Q: The target is a fibronectin type-III domain of human usherin: APQEVQPPVAKSLPSSLLLSWNPPKKANGIITQYCLYMDGRLIYSGSEENYIVTDLAVFTPHQFLLSACTHVGCTNSSWVLLYTAQLPPE

The starting antibody Fv, numbered sequentially along each chain, is: VH: QITLKESGPTLVKPTQTLTLTCTFSGFSLDDEDIKVSWIRQPPGKALEWLASIFSDGRTWNNPSLKSRLTVTKDTSKNQVVLTMTNMDPVDTATYYCAREVRDGPIFIPFDIWGQGTLVTVSS VL: DIQMTQSPSSLSTSVGDRVTITCRASQDIFDLLAWYQQKPGKAPKLLIYAADNLQSGVASRFSGSGSGTDFTFTISSLQPEDVATYFCQQSVRRPYTFGQGTKLEIK

Predicted starting complex, target first:
Amino acid sequence: APQEVQPPVAKSLPSSLLLSWNPPKKANGIITQYCLYMDGRLIYSGSEENYIVTDLAVFTPHQFLLSACTHVGCTNSSWVLLYTAQLPPE
Amino acid sequence: QITLKESGPTLVKPTQTLTLTCTFSGFSLDDEDIKVSWIRQPPGKALEWLASIFSDGRTWNNPSLKSRLTVTKDTSKNQVVLTMTNMDPVDTATYYCAREVRDGPIFIPFDIWGQGTLVTVSS
Amino acid sequence: DIQMTQSPSSLSTSVGDRVTITCRASQDIFDLLAWYQQKPGKAPKLLIYAADNLQSGVASRFSGSGSGTDFTFTISSLQPEDVATYFCQQSVRRPYTFGQGTKLEIK
Repeated sequence: APQEVQPPVAKSLPSSLLLSWNPPKKANGIITQYCLYMDGRLIYSGSEENYIVTDLAVFTPHQFLLSACTHVGCTNSSWVLLYTAQLPPE
Repeated sequence: QITLKESGPTLVKPTQTLTLTCTFSGFSLDDEDIKVSWIRQPPGKALEWLASIFSDGRTWNNPSLKSRLTVTKDTSKNQVVLTMTNMDPVDTATYYCAREVRDGPIFIPFDIWGQGTLVTVSS
Repeated sequence: DIQMTQSPSSLSTSVGDRVTITCRASQDIFDLLAWYQQKPGKAPKLLIYAADNLQSGVASRFSGSGSGTDFTFTISSLQPEDVATYFCQQSVRRPYTFGQGTKLEIK
């Protein structure tokens, strides 16, 4: 199973989060799939290393967790709290 | 100093398989913040992304060409290899390798390019 | 696939003039838009990424703006060395796609 799975990072926009993540530091095999959870819900499953969440409220926190899988099993990252951006000043 | 350089044949006959090698220095493909990609440019035309390879060995191919493309890496030699089958005169182009590098939450696309190699496909 | 359309396809203007090139995406690409400069016989050079971030070592007369589907690239005061073809490129979704280019010349 993968080890040291890192949580996703994001570029924050007012109504969107542009998420990305790295492969686990110790994959212990070929990564077959990533699963991305937002606020406890599965929102993405696949082989890409980025995902864009849209239609979000401005300046609002969301919890994210990444799961990385090999044929042997899956390992979760820690949860991370990521905010959508404030609107531009003025 | 970061460099990439493409090498391989400059003339290929129709139906033949093209093999191009990207040799790079100043970074390692074991670096989880780096992807290497192949991009081509037919004379006088737009650039076309072909394929990418990442540190964990995963590859992505342009769907319009995916059955024709294979990308592999040899980390010990700092090389990425593109193989493209069933070449046709429309595949005549300058072929580049380039890297993407992570900057926080996003990848900076194609921040460093090789010089390119012109591959001509004709009988 | 996301199509990138640039305007104009070519332009000719004078040293010191302000140059504006636009790029339109067929779908929302947020701000994941890059601009490249390509001189004849040379590889593209990255100028701007994420719509408005100037790449290290690139002159400050180059700038970008926009989000969503409509993007603008500007040269504030054209210099002789800026003769080149300029391309936009989206990196939101594979296959990554490029604009057809804008050829810039000086009178």

A: All structures and binding effects here come from computation rather than measurement.

Q: Is binding lost with VL D31K?

A: Yes, predicted binding declines against the reference, the best design so far, which for now is the start. VL D31, in CDR-L1, forms a salt bridge with target K11. The mutant has no reliable pose, but a lysine here plausibly turns attraction into repulsion.

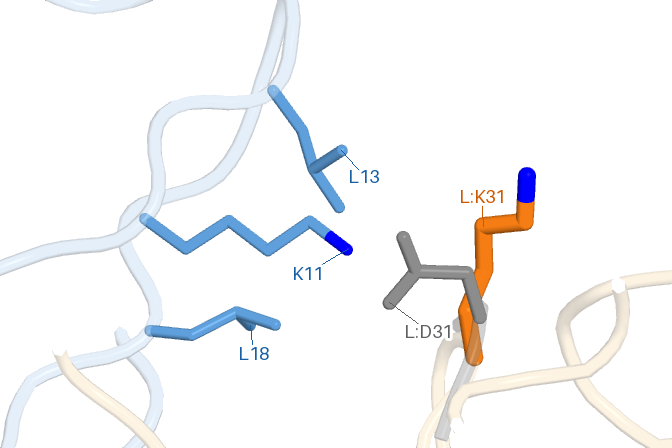
VL D31K, with the old side chain gray, the new one orange, and target K11, L13 and L18 blue. Dashes in these pictures mark polar contacts in a single prediction; the discussion ignores those that don't recur across predictions.

Q: Is the interaction likely to be reinforced by VH W60N/P105I?

A: No, it is predicted to be undermined. VH W60 hydrogen-bonds to target E48, while VH P105, in CDR-H3, rests on target V9, A10 and K11 and bonds through its backbone to S20. Neither replacement can be placed confidently, and either could be responsible.

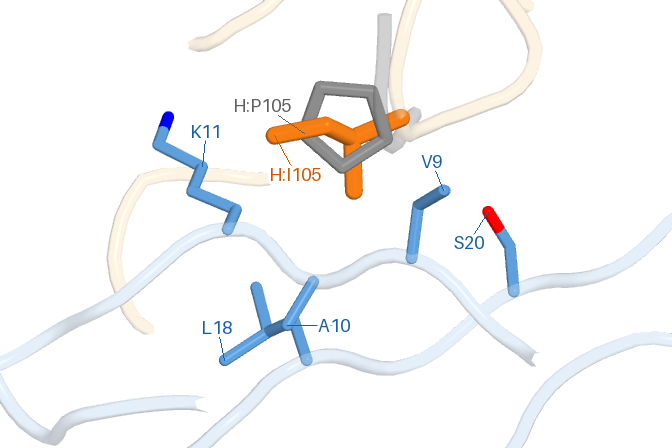
VH P105I beside target V9, A10, K11 and S20.

Q: Does VH F54V with VL L32W reduce binding?

A: Yes, it reduces modelled binding. VH F54 lies against target P23, and VL L32 against target L18. Shrinking the first might leave a gap and enlarging the second might crowd the strand, but the mutant's structure is too uncertain to say.

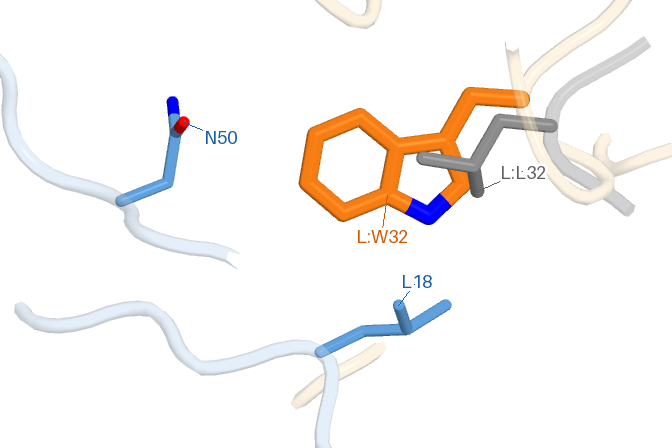
VL L32W with target L18 and N50.

Q: How would you tag VL F30R/D31E: better, worse or tie?

A: Worse, by prediction. VL F30 covers a largely nonpolar patch formed by target L13, S16, L18, I52 and T54. Arginine probably suits that surface poorly, while glutamate keeps the charge that pairs VL D31 with target K11 but adds length. Their placement is unresolved, and their effects cannot be separated.

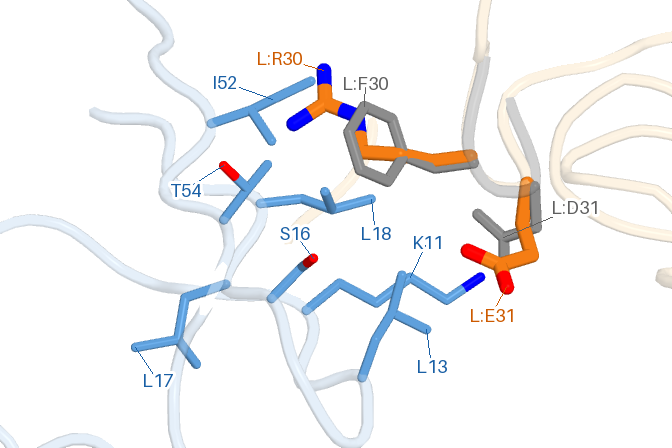
VL F30R/D31E laid onto the reference pose, near target K11, L13, L18 and I52.

Q: Is this binder improved by VH G104A with VL V92A?

A: It appears not; computed binding worsens. VH G104 only grazes target V9, as VL V92 does target I52. Such slight contacts don't explain the loss, and the mutant yields no dependable pose.

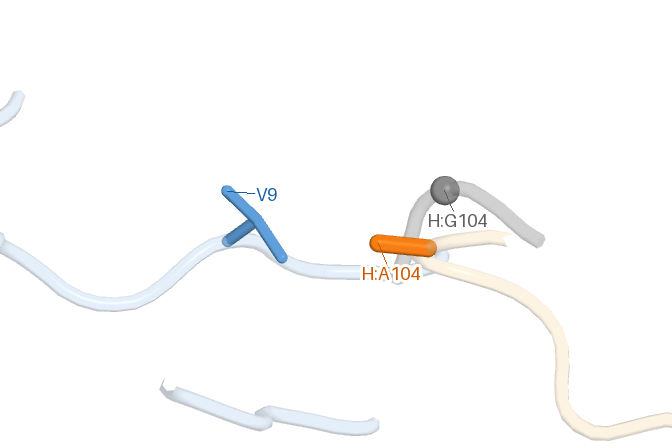
VH G104A next to target V9.

Q: Is binding lost with VL D31L?

A: No, it's predicted to be preserved. Leucine trades the salt bridge for packing against target K11 and L18, while VH I106 loses its contact with that lysine. Nonpolar contact seems able to stand in for the charge pair. A tie leaves the reference unchanged.

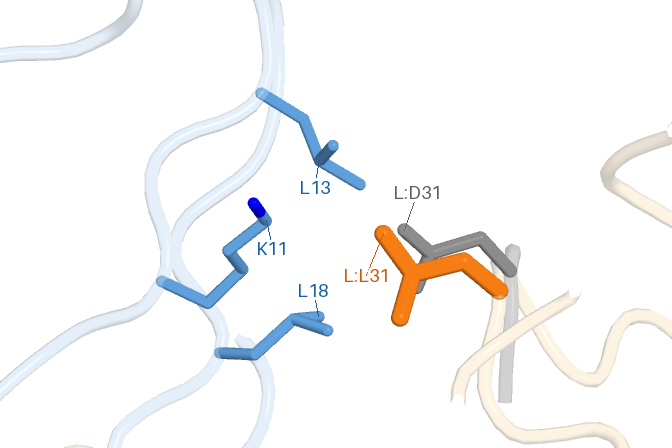
VL D31L among target K11, L13 and L18.

Q: Is VL A50D likely to reinforce the interaction?

A: No, the prediction leaves it about as is. VL A50, in CDR-L2, hardly reaches target K11, whereas aspartate forms a salt bridge with it. However, VH D33 loses its hydrogen bond to target N22, which may cancel any benefit.

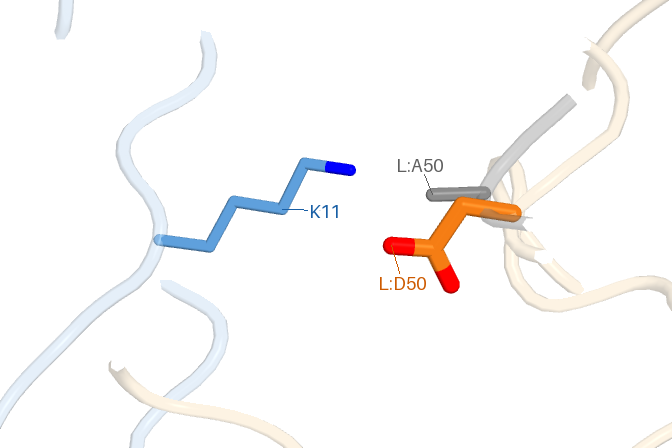
VL A50D and target K11.

Q: Does VL F30L reduce binding to the target?

A: Yes, it is expected to. Leucine keeps the position hydrophobic but probably cannot cover the patch around target L18, I52 and T54 as the broad aromatic ring does. Its own contacts remain uncertain.

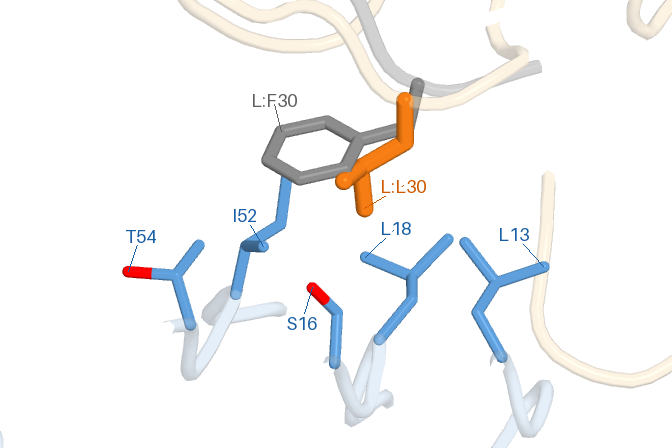
VL F30L with target L13, S16, L18, I52 and T54.

Q: Is VH E32Q better, worse or a tie?

A: A predicted tie. VH E32, in CDR-H1, leans on target N22, and glutamine touches P23 as well, but the hydrogen bond from VH D33 to target N22 disappears. Removing this charge is apparently not enough to help.

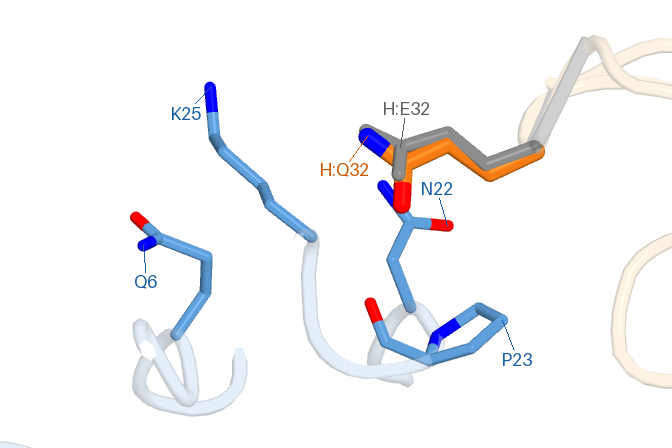
VH E32Q near target N22, P23 and K25.

Q: Is the binder improved by VH E32W?

A: It appears not; modelled binding hardly changes. Tryptophan lies against target P23 and K25 instead of N22. The position seems to have room for bulk without rewarding it.

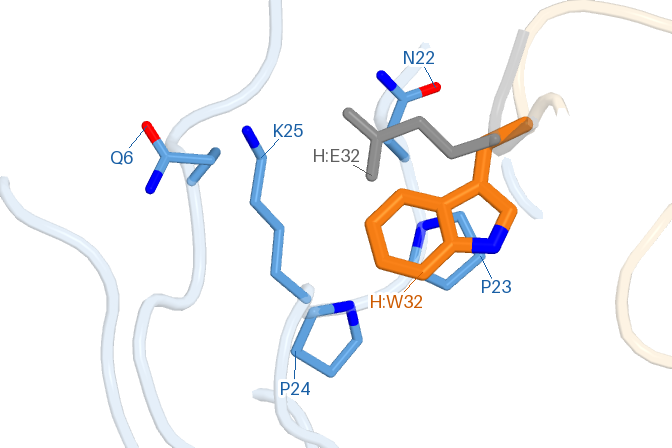
VH E32W alongside target N22, P23, P24 and K25.

Q: Is binding lost with VL L32W alone?

A: Yes, computed binding declines. Leucine fits against target L18, and tryptophan, which has no trustworthy placement, may be too large there. This substitution could therefore account for the earlier loss in combination with VH F54V.

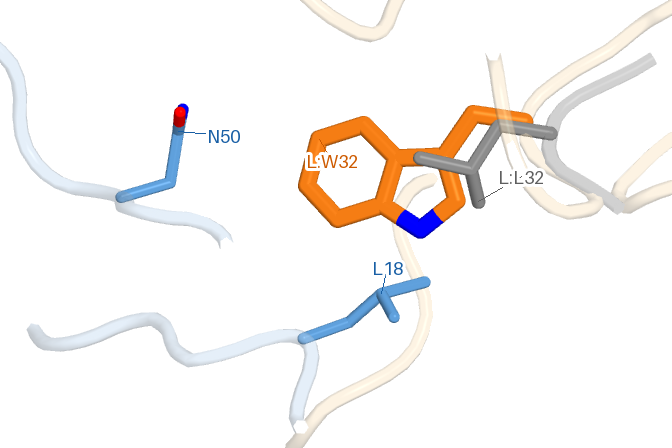
VL L32W beside target L18 and N50.

Q: Is the interaction likely to be reinforced by VH E32N/F54N?

A: Yes, the predicted gain is large, and this mutant becomes the reference. VH N32 keeps contact with target N22, adds P23 and hydrogen-bonds to that proline's backbone. In CDR-H2, VH N54 exchanges the ring's packing on target P23 for a hydrogen bond to E49.

Neighbors adjust too. VH R58 switches from the backbone of target S47 to that of I31, VH R102 packs against target W21 instead of bonding to its backbone, and VH P105 loses its bond to target S20. Short amides, which both donate and accept hydrogen bonds, seem to suit these target loops, though neither substitution can be credited alone.

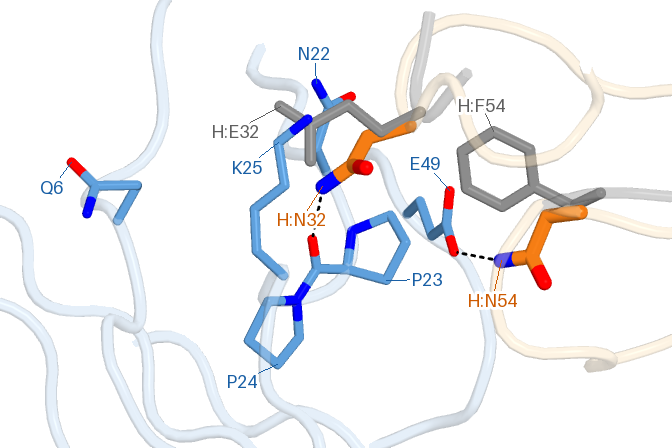
VH E32N/F54N with target N22, P23, K25 and E49.

Q: Does VH W60L reduce binding?

A: Yes, it lowers predicted binding. In the new reference, VH W60 rests against target E49, whereas leucine merely brushes S47 and E48. VH R58 also lets go of target I31. VH N54 gains contact with target P23, and VH R102 and P105 recover their earlier hydrogen bonds, but these apparently cannot make up for the large ring. Tryptophan stays.

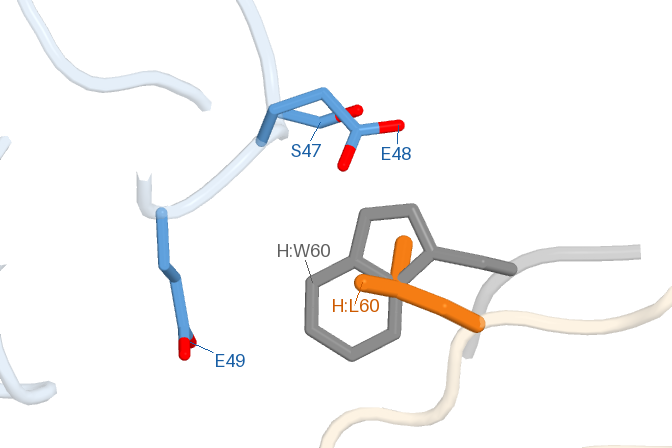
VH W60L near target S47, E48 and E49.

Q: Which tag fits VH D56N: better, worse or tie?

A: Better, as computed, making it the new reference. VH D56 touches target P23 but sits close to the like charge of E49. Asparagine keeps that proline contact, adds target I30 and I31, and hydrogen-bonds to the backbone of G29 and I31. VH R58 moves from target I31 to S47. The amide probably both relieves repulsion and supplies a donor that aspartate lacks.

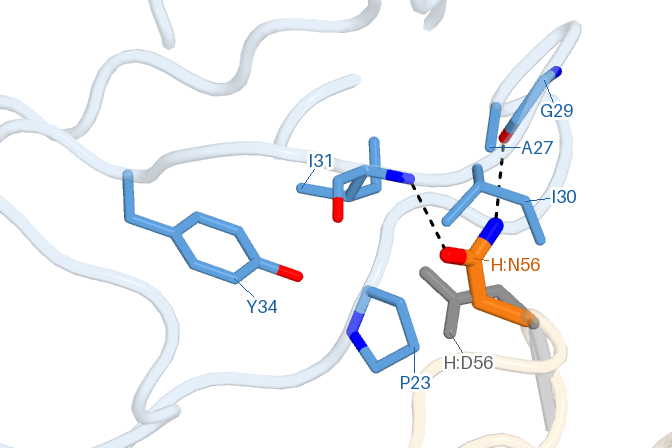
VH D56N among target P23, G29, I30 and I31.

Q: Is this binder improved by VH D33N?

A: It appears so; predicted binding strengthens, and the substitution joins the reference. Both side chains hydrogen-bond to target N22. The difference lies next door, where VH N32 gains its own bond to target N22 and contact with K25, so the benefit may be indirect.

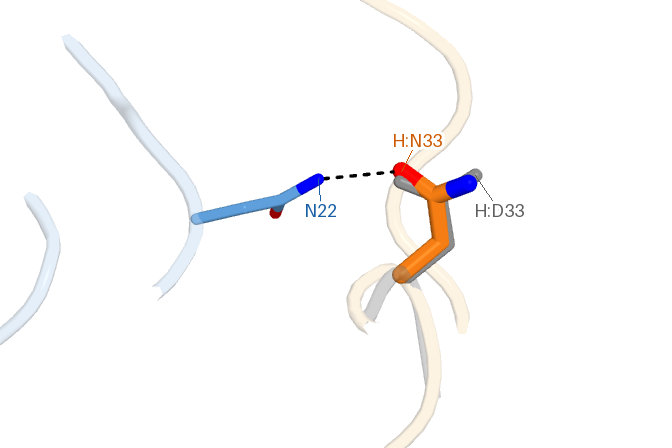
VH D33N beside target N22.

Q: Is binding lost with VH N56F?

A: Yes, modelled binding falls sharply, so asparagine stays. Phenylalanine touches target P23, K25 and A27, but its ring cannot replace the hydrogen bonds to the G29 and I31 backbone. VH N32 also loses its newly gained contacts, and VH W60 a bond to target S47. Added packing of VL F30 against target L13 and S16 does not appear to compensate.

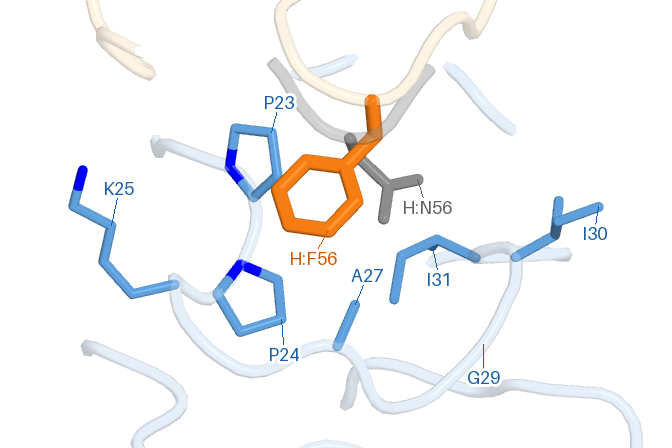
VH N56F with target P23, K25, A27, G29 and I31.

Q: Which design ranks highest overall?

A: VH E32N/D33N/F54N/D56N with VL unchanged, which has a confidently modelled interface and is predicted to bind far better than the start: VH: QITLKESGPTLVKPTQTLTLTCTFSGFSLDDNNIKVSWIRQPPGKALEWLASINSNGRTWNNPSLKSRLTVTKDTSKNQVVLTMTNMDPVDTATYYCAREVRDGPIFIPFDIWGQGTLVTVSS VL: DIQMTQSPSSLSTSVGDRVTITCRASQDIFDLLAWYQQKPGKAPKLLIYAADNLQSGVASRFSGSGSGTDFTFTISSLQPEDVATYFCQQSVRRPYTFGQGTKLEIK

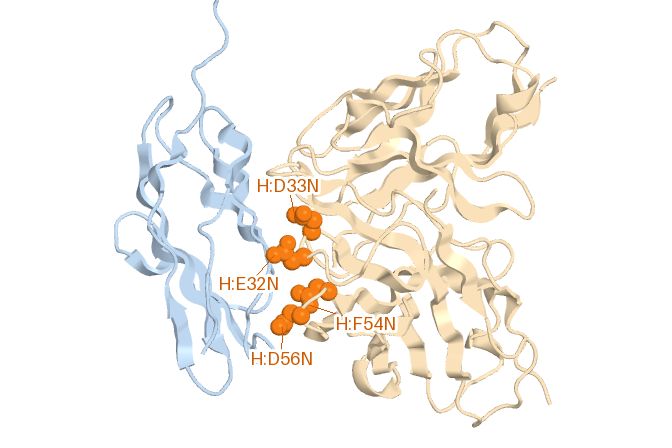
The whole final complex, with the target pale blue, the binder pale orange and side chains differing from the start as orange spheres.

Q: What does this target want from a binder?

A: Facing the target's loops, the predictions favor compact, neutral hydrogen-bonding side chains: VH N32 and N33 at target N22, VH N54 at target E49, and VH N56 at the backbone of target G29 and I31. They favor aromatic rings at VH W60, against target E49, and VL F30, over target L18, I52 and T54.

The modelled interface also pairs VH K35 with target E49 and VL R94 with target E48, while VH R58 bonds to target S47 and VH R102 to target S20 and N22, though no mutant tests those four. Target K11 is met by VH P105 and I106 and by VL D31, where leucine serves about equally well.

The predictions argue against lysine at VL 31, tryptophan at VL 32, an acid or bulky ring at VH 56, and trimming VH W60 or VL F30 to leucine.